Redesigning a nanobody against a Paenibacillus GIY-YIG nuclease family protein

The target was a GIY-YIG nuclease family protein from Paenibacillus.

Target sequence: MDKERKKALAAEYVLSERPAGVFRLVHVESGKSFVGTAPDVNAMKNRLLFQLKMGSNWIKPLQNDWNEYGEDAFRYEVLELFTPPEDGMYNLKKELERMEFEWLERLQPYGDKGYNKPPHDS

Starting nanobody, numbered sequentially like the target: QVQLQESGGGLVQAGGSLKLSCTASGLTPNILIMGWFRQIARKKREFVASINLLDGRTNYLDSVKGRFIISRDDAKNTLYLQMNSLKPEDTAVYYCAAGKTTLFGENPDDVNYWGQGTQVTVSS

Structure prediction before any mutation:
């Protein structure tokens, strides 16, 4: 197996085990969404759904809508996966913050459009 | 790199069927969605159908719902579009498309990779 193929297989394995990226949880009827990032979007899905089922999610408006409309009214979506750079040099936290900013700018999931807290001007 | 090659286009009478294929190579795990767009003459490419590669959810242009079926064969890295009950208005160049974001819906700017297109002509 040549070096380039072995490198590609290793990268694919890392992404398949712990896919980092951007997700949203959407209340389908209203289109309201919560946008976030995770170092493992599969683990985040399970954690988020568990919290909402137990009534323990920290985002009050999201928890309230979940309690009113039920689990079947919501859809968890992966919006984009992080792709490690070819040279392997990156800071995952900074990369996820950049991706989150771009998706927040695009989707504006605030107020009537969603559950995110609007950015604080500084 | 990601490459997409369409096939299966051609001439068909109205009411007929065609099945388009798109063979993909170089797909990476961050490709989340594949689908089909079509283009009539010099107009903008119009979304036709998509399939989410993570959960299998499909979306369709309203005018093709019930007539077109998107599907895929993971073992062959091949995407299909079964087109039934074809109408003259379905005449277009059909493009296979792939994207790194799942908002790959009605906006061709969300497409990261395009095929070269295959002509579908529906005669009355």
């Amino acid at each position: 197996m040549d070096k380039e193929r072995k490198k590609a297989l290793a990268a694919e394995y890392v992404l398949s085990e712990r896919p980092a990226g951007v997700f949203r949880l959407v209340h389908v009827e209203s289109g309201k969404s919560f946008v976030g990032t995770a170092p493992d979007v599969n683990a985040m899905k399970n954690r988020l759904l568990f919290q909402l089922k137990m009534g323990s999610n920290w985002i009050k408006p999201l928890q309230n809508d979940w309690n009113e409309y039920g689990e079947d009214a919501f859809r968890y979506e992966v919006l984009e996966l992080f792709t490690p750079p070819e040279d392997g040099m990156y800071n995952l936290k900074k990369e996820l913050e950049r991706m989150e900013f771009e998706w927040l700018e695009r989707l504006q999931p605030y107020g009537d459009k969603g559950y995110n807290k609007p950015p604080h001007d500084s | 790199q990601v490459q997409l090659q369409e096939s299966g286009g051609g001439l068909v009478q109205a009411g007929g069927s065609l099945k388009l294929s798109c063979t993909a190579s170089g797909l990476t795990p961050n490709i989340l969605i594949m689908g089909w767009f079509r283009q009539i003459a010099r107009k903008k490419r119009e979304f036709v159908a998509s399939i989410n590669l993570l959960d299998g959810r499909t979306n369709y242009l309203d005018s093709v719902k019930g007539r077109f079926i998107i599907s895929r064969d993971d073992a062959k890295n091949t995407l299909y579009l079964q087109m039934n009950s074809l109408k003259p208005e379905d005449t277009a160049v059909y493009y296979c498309a792939a994207g790194k974001t799942t908002l790959f819906g009605e906006n061709p700017d969300d497409v990261n990779y395009w095929g070269q297109g295959t002509q579908v002509t529906v005669s009355s």

Nothing was measured in the laboratory: all structures and all effects on binding described here are a model's predictions.

The first trial changed the binder's Leu32 to Ile in CDR1 and Leu54 to Phe in CDR2. Leu32 had rested against Val78, Glu80 and Leu81 in a strand region of the target, and Leu54 against the same Val78. The pair was computed to be unfavorable, and the starting sequence remained the working design. The variant could not be placed reliably on the target. Altered branching or the bulkier ring may have spoiled the fit around Val78, but the two effects could not be separated.

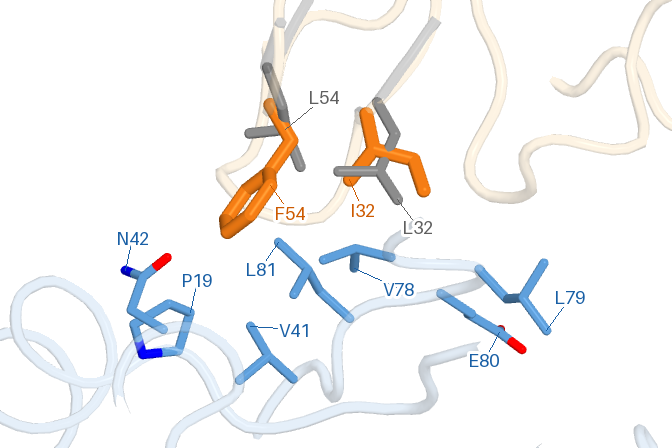
Leu32 to Ile and Leu54 to Phe near the target's Val78, Glu80 and Leu81, with old side chains in gray, new ones in orange and target residues in blue. Here and below, any dashes link polar atoms that lie close in one sampled model; a bond that most other predictions lack is treated as absent in the text.

The second trial combined Pro29 to Asn in CDR1 with Leu54 to Ile and Arg57 to Thr in CDR2. Pro29 had lain against the target's Glu12 and Leu15, Leu54 against Val78, and Arg57 against the similarly charged Arg75. This combination was computed to be unfavorable and was dropped. No dependable binding pose emerged, so there were no new contacts to explain the loss.

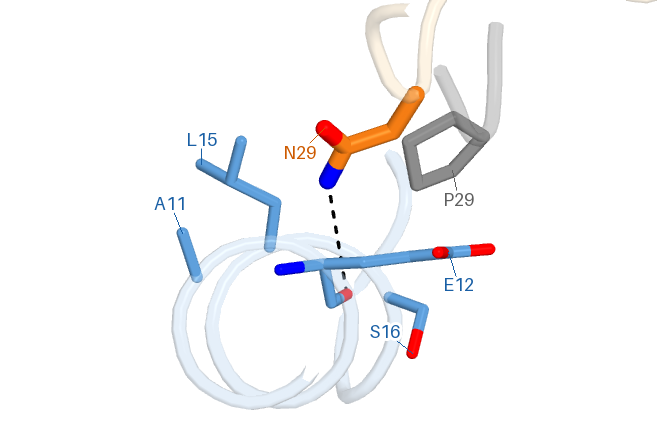
Pro29 to Asn beside the target's Glu12, Leu15 and Ser16.

In the third trial, Pro29 to Asn was paired with Leu32 to Phe, replacing the binder's contacts with the target's Glu12 and Leu15 and with Val78, Glu80 and Leu81, respectively. The result was computed to be strongly unfavorable. The arrangement of the complex was uncertain. A rigid phenyl ring may have been too large for the space at position 32, although it was not tested alone.

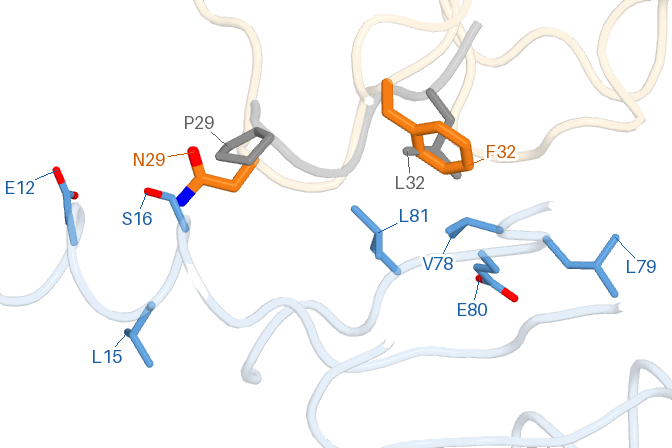
Leu32 to Phe and Pro29 to Asn, with the target's Glu12, Leu15, Val78, Glu80 and Leu81.

The fourth trial made one edit, Asn30 to Leu, at a CDR1 residue that had formed a hydrogen bond with Thr83 in a target loop. It was computed to be strongly unfavorable, and Asn30 stayed. The model found no convincing pose. Leucine is close to asparagine in size, but its side chain cannot form hydrogen bonds, which suggested that the polar link to Thr83 helped anchor CDR1.

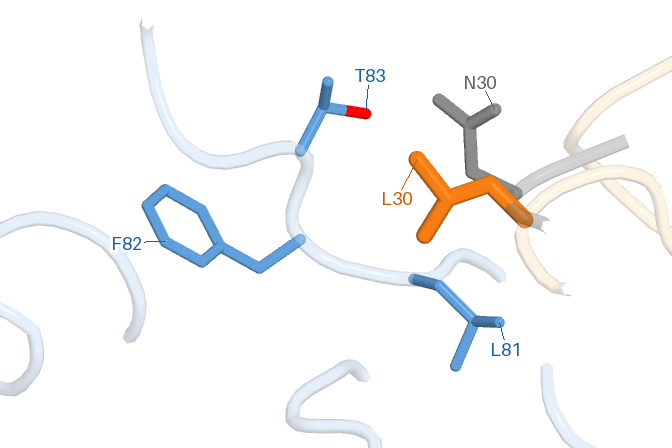
Asn30 to Leu near the target's Leu81, Phe82 and Thr83.

The fifth trial changed Asn30 to Ser, Arg57 to Glu and, in CDR3, Leu103 to Gln. Asn30 had bonded to the target's Thr83, Arg57 had touched Arg75, and Leu103 had nestled against Leu79, Trp103 and Arg106. Together the edits were computed to be strongly unfavorable. The pose was again unreliable. Serine may have been too short to reach Thr83, or glutamine too polar for the largely hydrophobic patch around the target's Trp103.

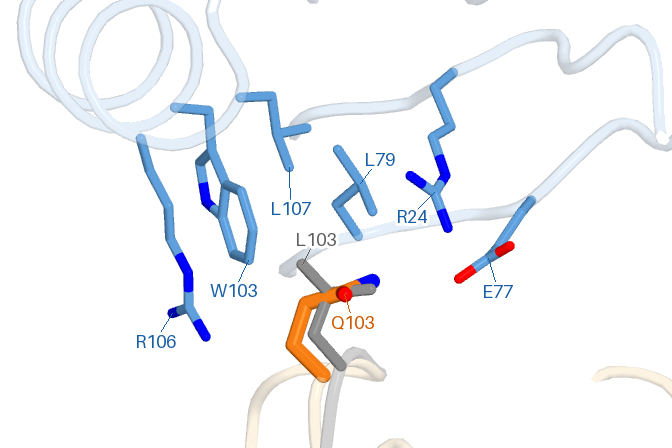
Leu103 to Gln among the target's Leu79, Trp103 and Arg106.

The sixth trial changed Thr102 to Ile in CDR3. The threonine had formed a hydrogen bond with the backbone of the target's Val78, while its own backbone bonded to that of Leu79. The edit was computed to be favorable and entered the working design. Ile102 preserved the backbone bond and added side-chain packing against Leu79, though the bond to Val78 disappeared, as did the contact between the binder's Leu32 and the target's Glu80. Both amino acids branch at the beta carbon and suit an extended backbone, so isoleucine probably kept the local shape while burying more nonpolar surface.

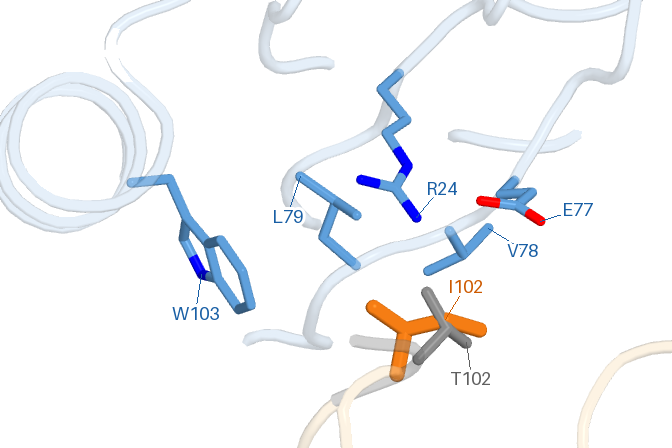
Thr102 to Ile beside the target's Val78 and Leu79.

The seventh trial changed Leu54 to Ser and Arg57 to Ile. In the updated working design, Leu54 had touched the target's Pro19 and Val78, while Arg57 had lain against Arg75 and formed a salt bridge with Glu77. The pair was computed to be strongly unfavorable and was discarded. The binder shifted, Ser54 had no lasting contact, Ile57 touched only Arg75, and the binder's Asn30 no longer packed against the target's Thr83. Giving up both a hydrophobic contact and a salt bridge probably loosened the hold of CDR2.

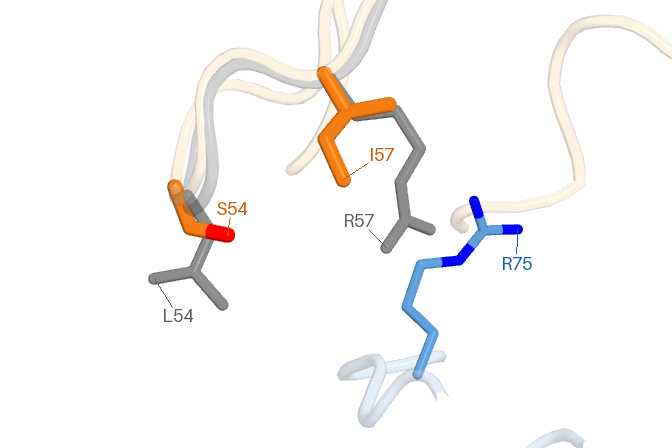
Arg57 to Ile and Leu54 to Ser with the target's Arg75, the old binder laid onto the new pose.

In the eighth trial, the edits were Pro29 to Val and Thr101 to Lys. Pro29 had by then only grazed the target's Glu12 and Leu81, while Thr101, in CDR3, had packed against Glu80 and Trp103. These were computed to be favorable, and both were carried forward. The pose moved, leaving Val29 brushing Leu81 and Lys101 against the same partners as the threonine. The binder's Leu32 regained the target's Glu80, and the binder's Glu106 gained a salt bridge with the target's Arg106. Lysine's long chain and positive charge plausibly suited an aromatic ring beside an acid, but this trial did not isolate its effect.

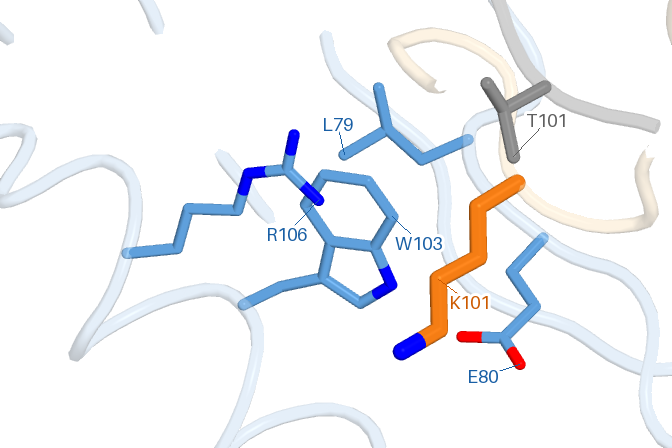
Thr101 to Lys near the target's Glu80, Trp103 and Arg106.

The ninth trial changed Leu32 to Asn, Lys100 to Leu and Leu103 to Ser. Leu32 had covered the target's Val78, Glu80 and Leu81; Lys100, in CDR3, had skimmed Leu79, Glu80, Leu81 and Thr83; and Leu103 had leaned on Trp103. The set was computed to be strongly unfavorable, and no trustworthy pose was obtained. Exchanging two packed leucines for small polar residues likely removed useful hydrophobic surface, though the lost charge at position 100 could also have mattered.

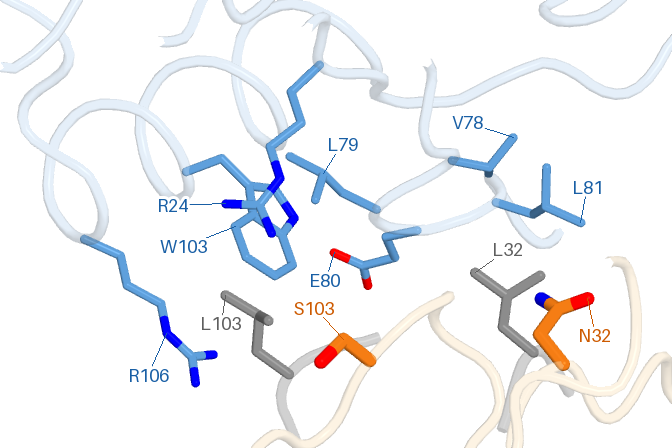
Leu32 to Asn and Leu103 to Ser near the target's Val78, Leu81 and Trp103, the variant laid onto the earlier design's pose.

The tenth trial changed Val29 to Asn, Leu32 to Ile and Lys100 to Arg. Val29 had brushed the target's Leu81, Leu32 had packed on Val78, Glu80 and Leu81, and Lys100 had lightly touched the stretch from Leu79 to Leu81, along with Thr83. The combination was computed to be favorable and became the working design. Asn29 grazed Glu12, Ser16 and Leu81, Ile32 packed only on Leu81, and Arg100 kept the light contacts of the lysine. These contacts did not explain the gain. Asn29 and Ile32 had each appeared in rejected variants, a reminder that a combination's outcome is no verdict on each of its edits.

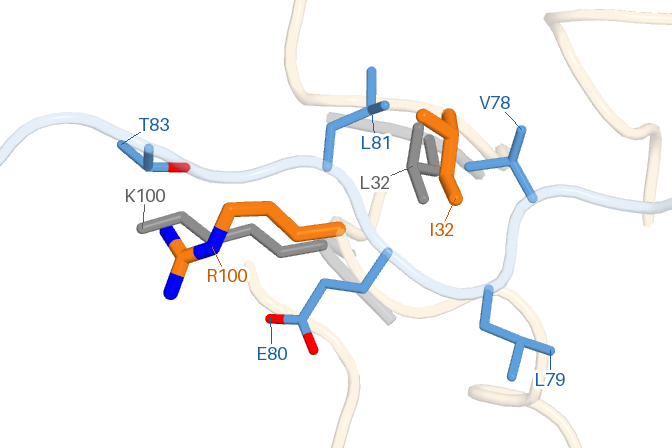
Leu32 to Ile and Lys100 to Arg along the target's Val78, Glu80, Leu81 and Thr83.

The eleventh trial returned Lys101 to Thr, where the lysine had packed against the target's Glu80 and Trp103. The reversal was computed to be unfavorable, so Lys101 was retained. Threonine touched the same residues, but the salt bridge from the binder's Glu106 to the target's Arg106 vanished. That bridge had arrived with the lysine, suggesting that Lys101 helped partly by positioning the rest of CDR3.

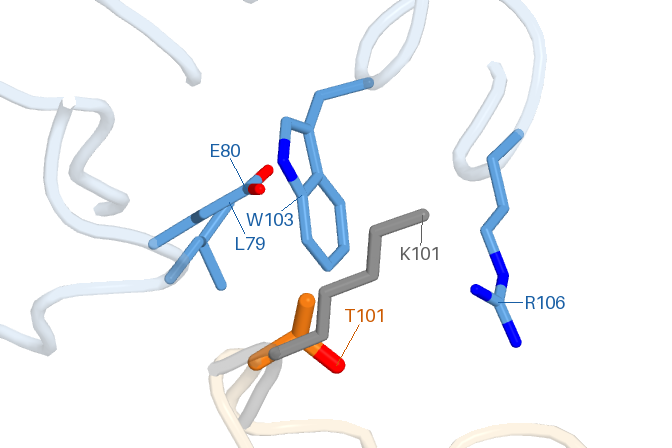
Lys101 to Thr with the target's Glu80, Trp103 and Arg106.

The twelfth trial changed Arg57 to Gln, where the arginine had pressed against the target's Arg75 despite their like charges. The edit was computed to be about neutral and was not adopted. Gln57 maintained the packing without the positive charge. Apparently the repulsion had cost little, perhaps because the target's Glu77 lay nearby.

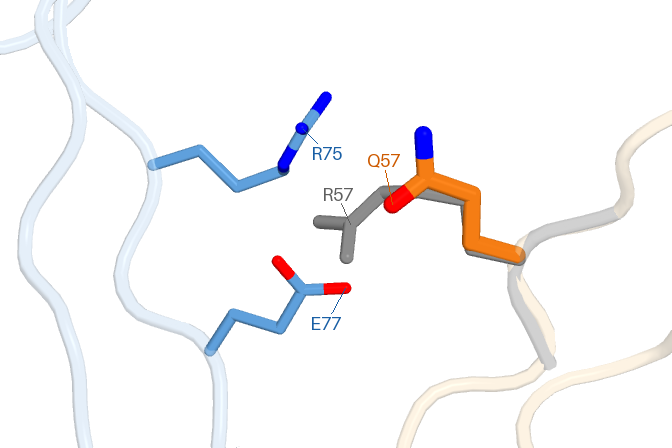
Arg57 to Gln beside the target's Arg75 and Glu77.

The thirteenth trial paired Asn30 to Tyr with Arg57 to Asn. Asn30 had both packed against and hydrogen-bonded to the target's Thr83, and Arg57 had rested on Arg75. The changes were computed to be unfavorable. Tyr30 spread across Phe82, Thr83 and Pro84 without the hydrogen bond, while Asn57 scarcely reached Arg75. The broader aromatic contact seemingly did not make up for what the two positions had lost.

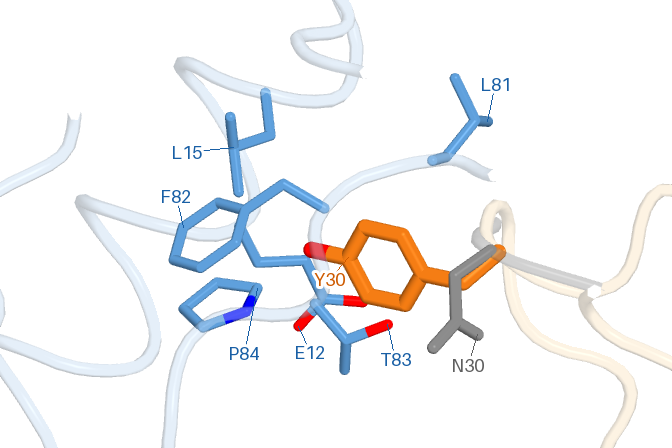
Asn30 to Tyr against the target's Phe82, Thr83 and Pro84.

The fourteenth trial changed Asn29 to Tyr, Arg57 to Asn and Lys101 to Asn. Asn29 had grazed the target's Glu12, Ser16 and Leu81, Arg57 had touched Arg75, and Lys101 had lain against Glu80 and Trp103. The variant was computed to be unfavorable. Tyr29 packed on Leu15, Ser16 and Leu81 and bonded to the backbone of Phe82, and the binder's Ile32 and Ile102 picked up the target's Val78 and Glu77, respectively. However, Asn57 lost steady contact, Asn101 held only Trp103, and the binder's Glu106 lost its bridge to the target's Arg106. Those losses, which echoed the earlier removal of Lys101, probably outweighed the gains.

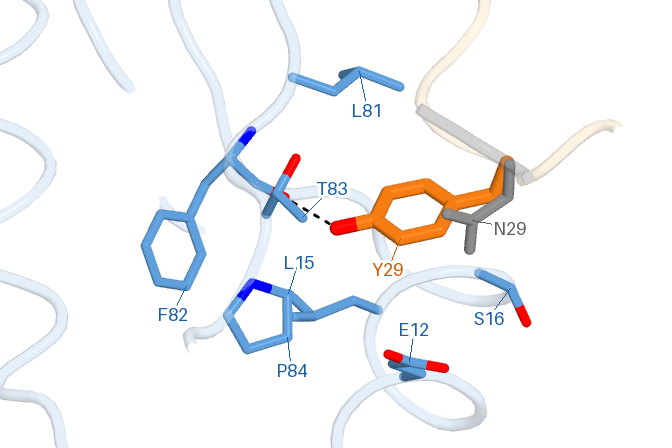
Asn29 to Tyr near the target's Leu15, Ser16, Leu81 and Phe82.

In the fifteenth trial, Asn29 to Ala and Lys101 to Asn accompanied Leu103 to Tyr. Asn29 had lightly touched the target's Glu12, Ser16 and Leu81, and Lys101 had packed on Glu80 and Trp103. Leu103 had packed on Trp103 and Arg106, with a backbone hydrogen bond to the latter. The edits were computed to be strongly unfavorable, and the binder's placement became uncertain. Asn101 had previously allowed a defined pose, so crowding by Tyr103 was a plausible but unproven cause.

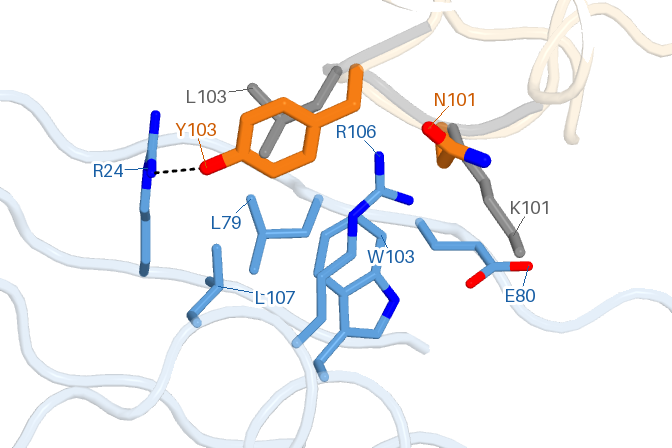
Leu103 to Tyr and Lys101 to Asn near the target's Glu80, Trp103 and Arg106.

The sixteenth trial changed Asn29 to Leu, at the fringe of the target's Glu12, Ser16 and Leu81, and Arg57 to Glu, opposite Arg75. This pair was computed to be unfavorable. Leu29 packed on Ser16, Glu57 formed a salt bridge with Arg75, and the binder's Ile32 gained the target's Val78, so the contacts offered no clear explanation. Possibly the target's Glu77 repelled the new acid, or leucine suited its polar neighbors poorly.

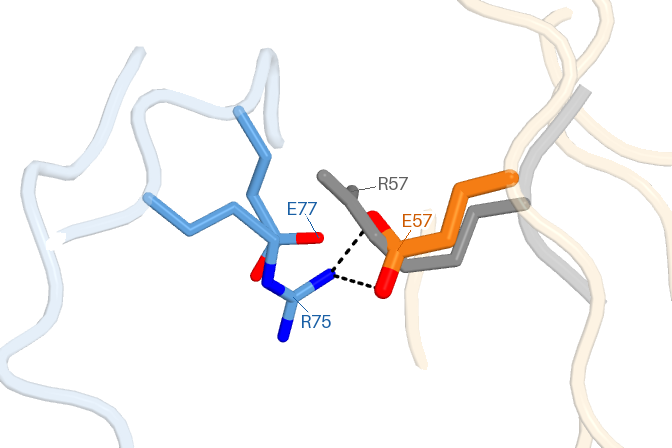
Arg57 to Glu near the target's Arg75 and Glu77.

The seventeenth trial changed Ile32 to Phe, Arg57 to Tyr and Lys101 to Leu. The old residues had packed, respectively, on the target's Leu81, on Arg75, and on Glu80 and Trp103. The combination was computed to be strongly unfavorable. As with the earlier Phe32 variant, no reliable pose was found. That was consistent with limited room at position 32, although the loss of Lys101 may have contributed too.

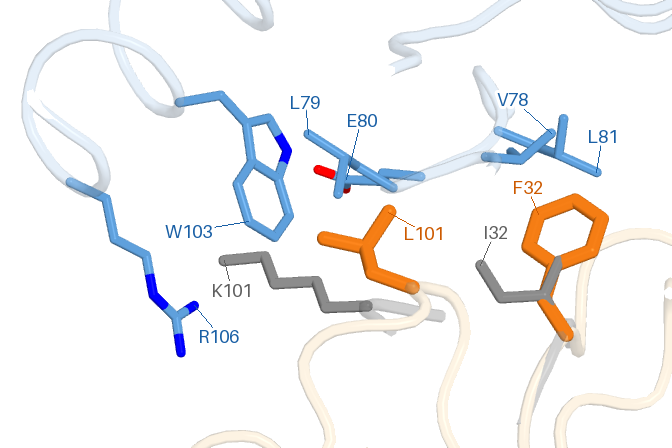
Lys101 to Leu and Ile32 to Phe near the target's Glu80, Leu81 and Trp103, the variant laid onto the earlier design's pose.

The eighteenth trial changed only Leu54 to Thr, where the leucine had packed against the target's Val78. It was computed to be unfavorable, and Leu54 stayed. Thr54 made no persistent contact, although the binder's Asn29 and Ile32 settled against the target's Ser16 and Val78. Leucine's reach and shape probably mattered along with its hydrophobicity, since variants carrying Phe, Ile or Ser here had also lost ground, albeit alongside other edits.

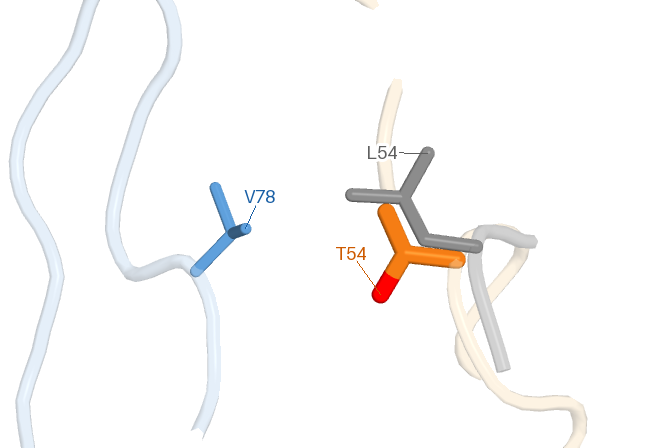
Leu54 to Thr beside the target's Val78.

The best design overall was the working design from the tenth trial, which carried Pro29 to Asn, Leu32 to Ile, Lys100 to Arg, Thr101 to Lys and Thr102 to Ile. It was computed to be far more favorable than the start, with a confidently predicted interface.

Final sequence: QVQLQESGGGLVQAGGSLKLSCTASGLTNNIIIMGWFRQIARKKREFVASINLLDGRTNYLDSVKGRFIISRDDAKNTLYLQMNSLKPEDTAVYYCAAGRKILFGENPDDVNYWGQGTQVTVSS

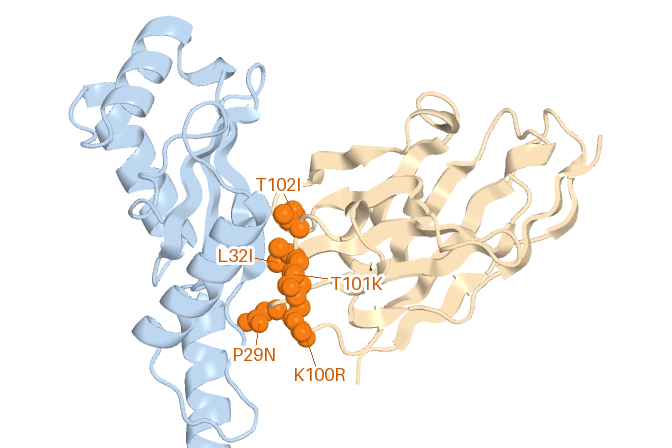
The whole final complex, with the target in pale blue, the binder in pale orange and the side chains that differ from the start as orange spheres.

The predictions favored a binder that covered the target's strand from Val78 to Leu81 with medium-sized aliphatic side chains: Leu54 on Val78, Ile32 on Leu81, and Ile102 on Leu79, where it also made a backbone hydrogen bond. They favored the binder's Lys101 and Leu103 against the target's helical Trp103, with the lysine also lying on Glu80, and the binder's acidic Glu106 and Asp110 paired with the target's Arg106. At the target's Thr83, they favored the hydrogen-bonding amide of Asn30. Binder position 57 accepted either Arg or Gln against the target's Arg75, while Asn29 and Arg100 made only light contacts.

The predictions argued against replacing the binder's Asn30, Leu54 or Lys101 and, less directly because other edits came with them, against aromatic or polar residues at binder positions 32 and 103. Extra contacts or a new salt bridge did not by themselves signal better predicted binding.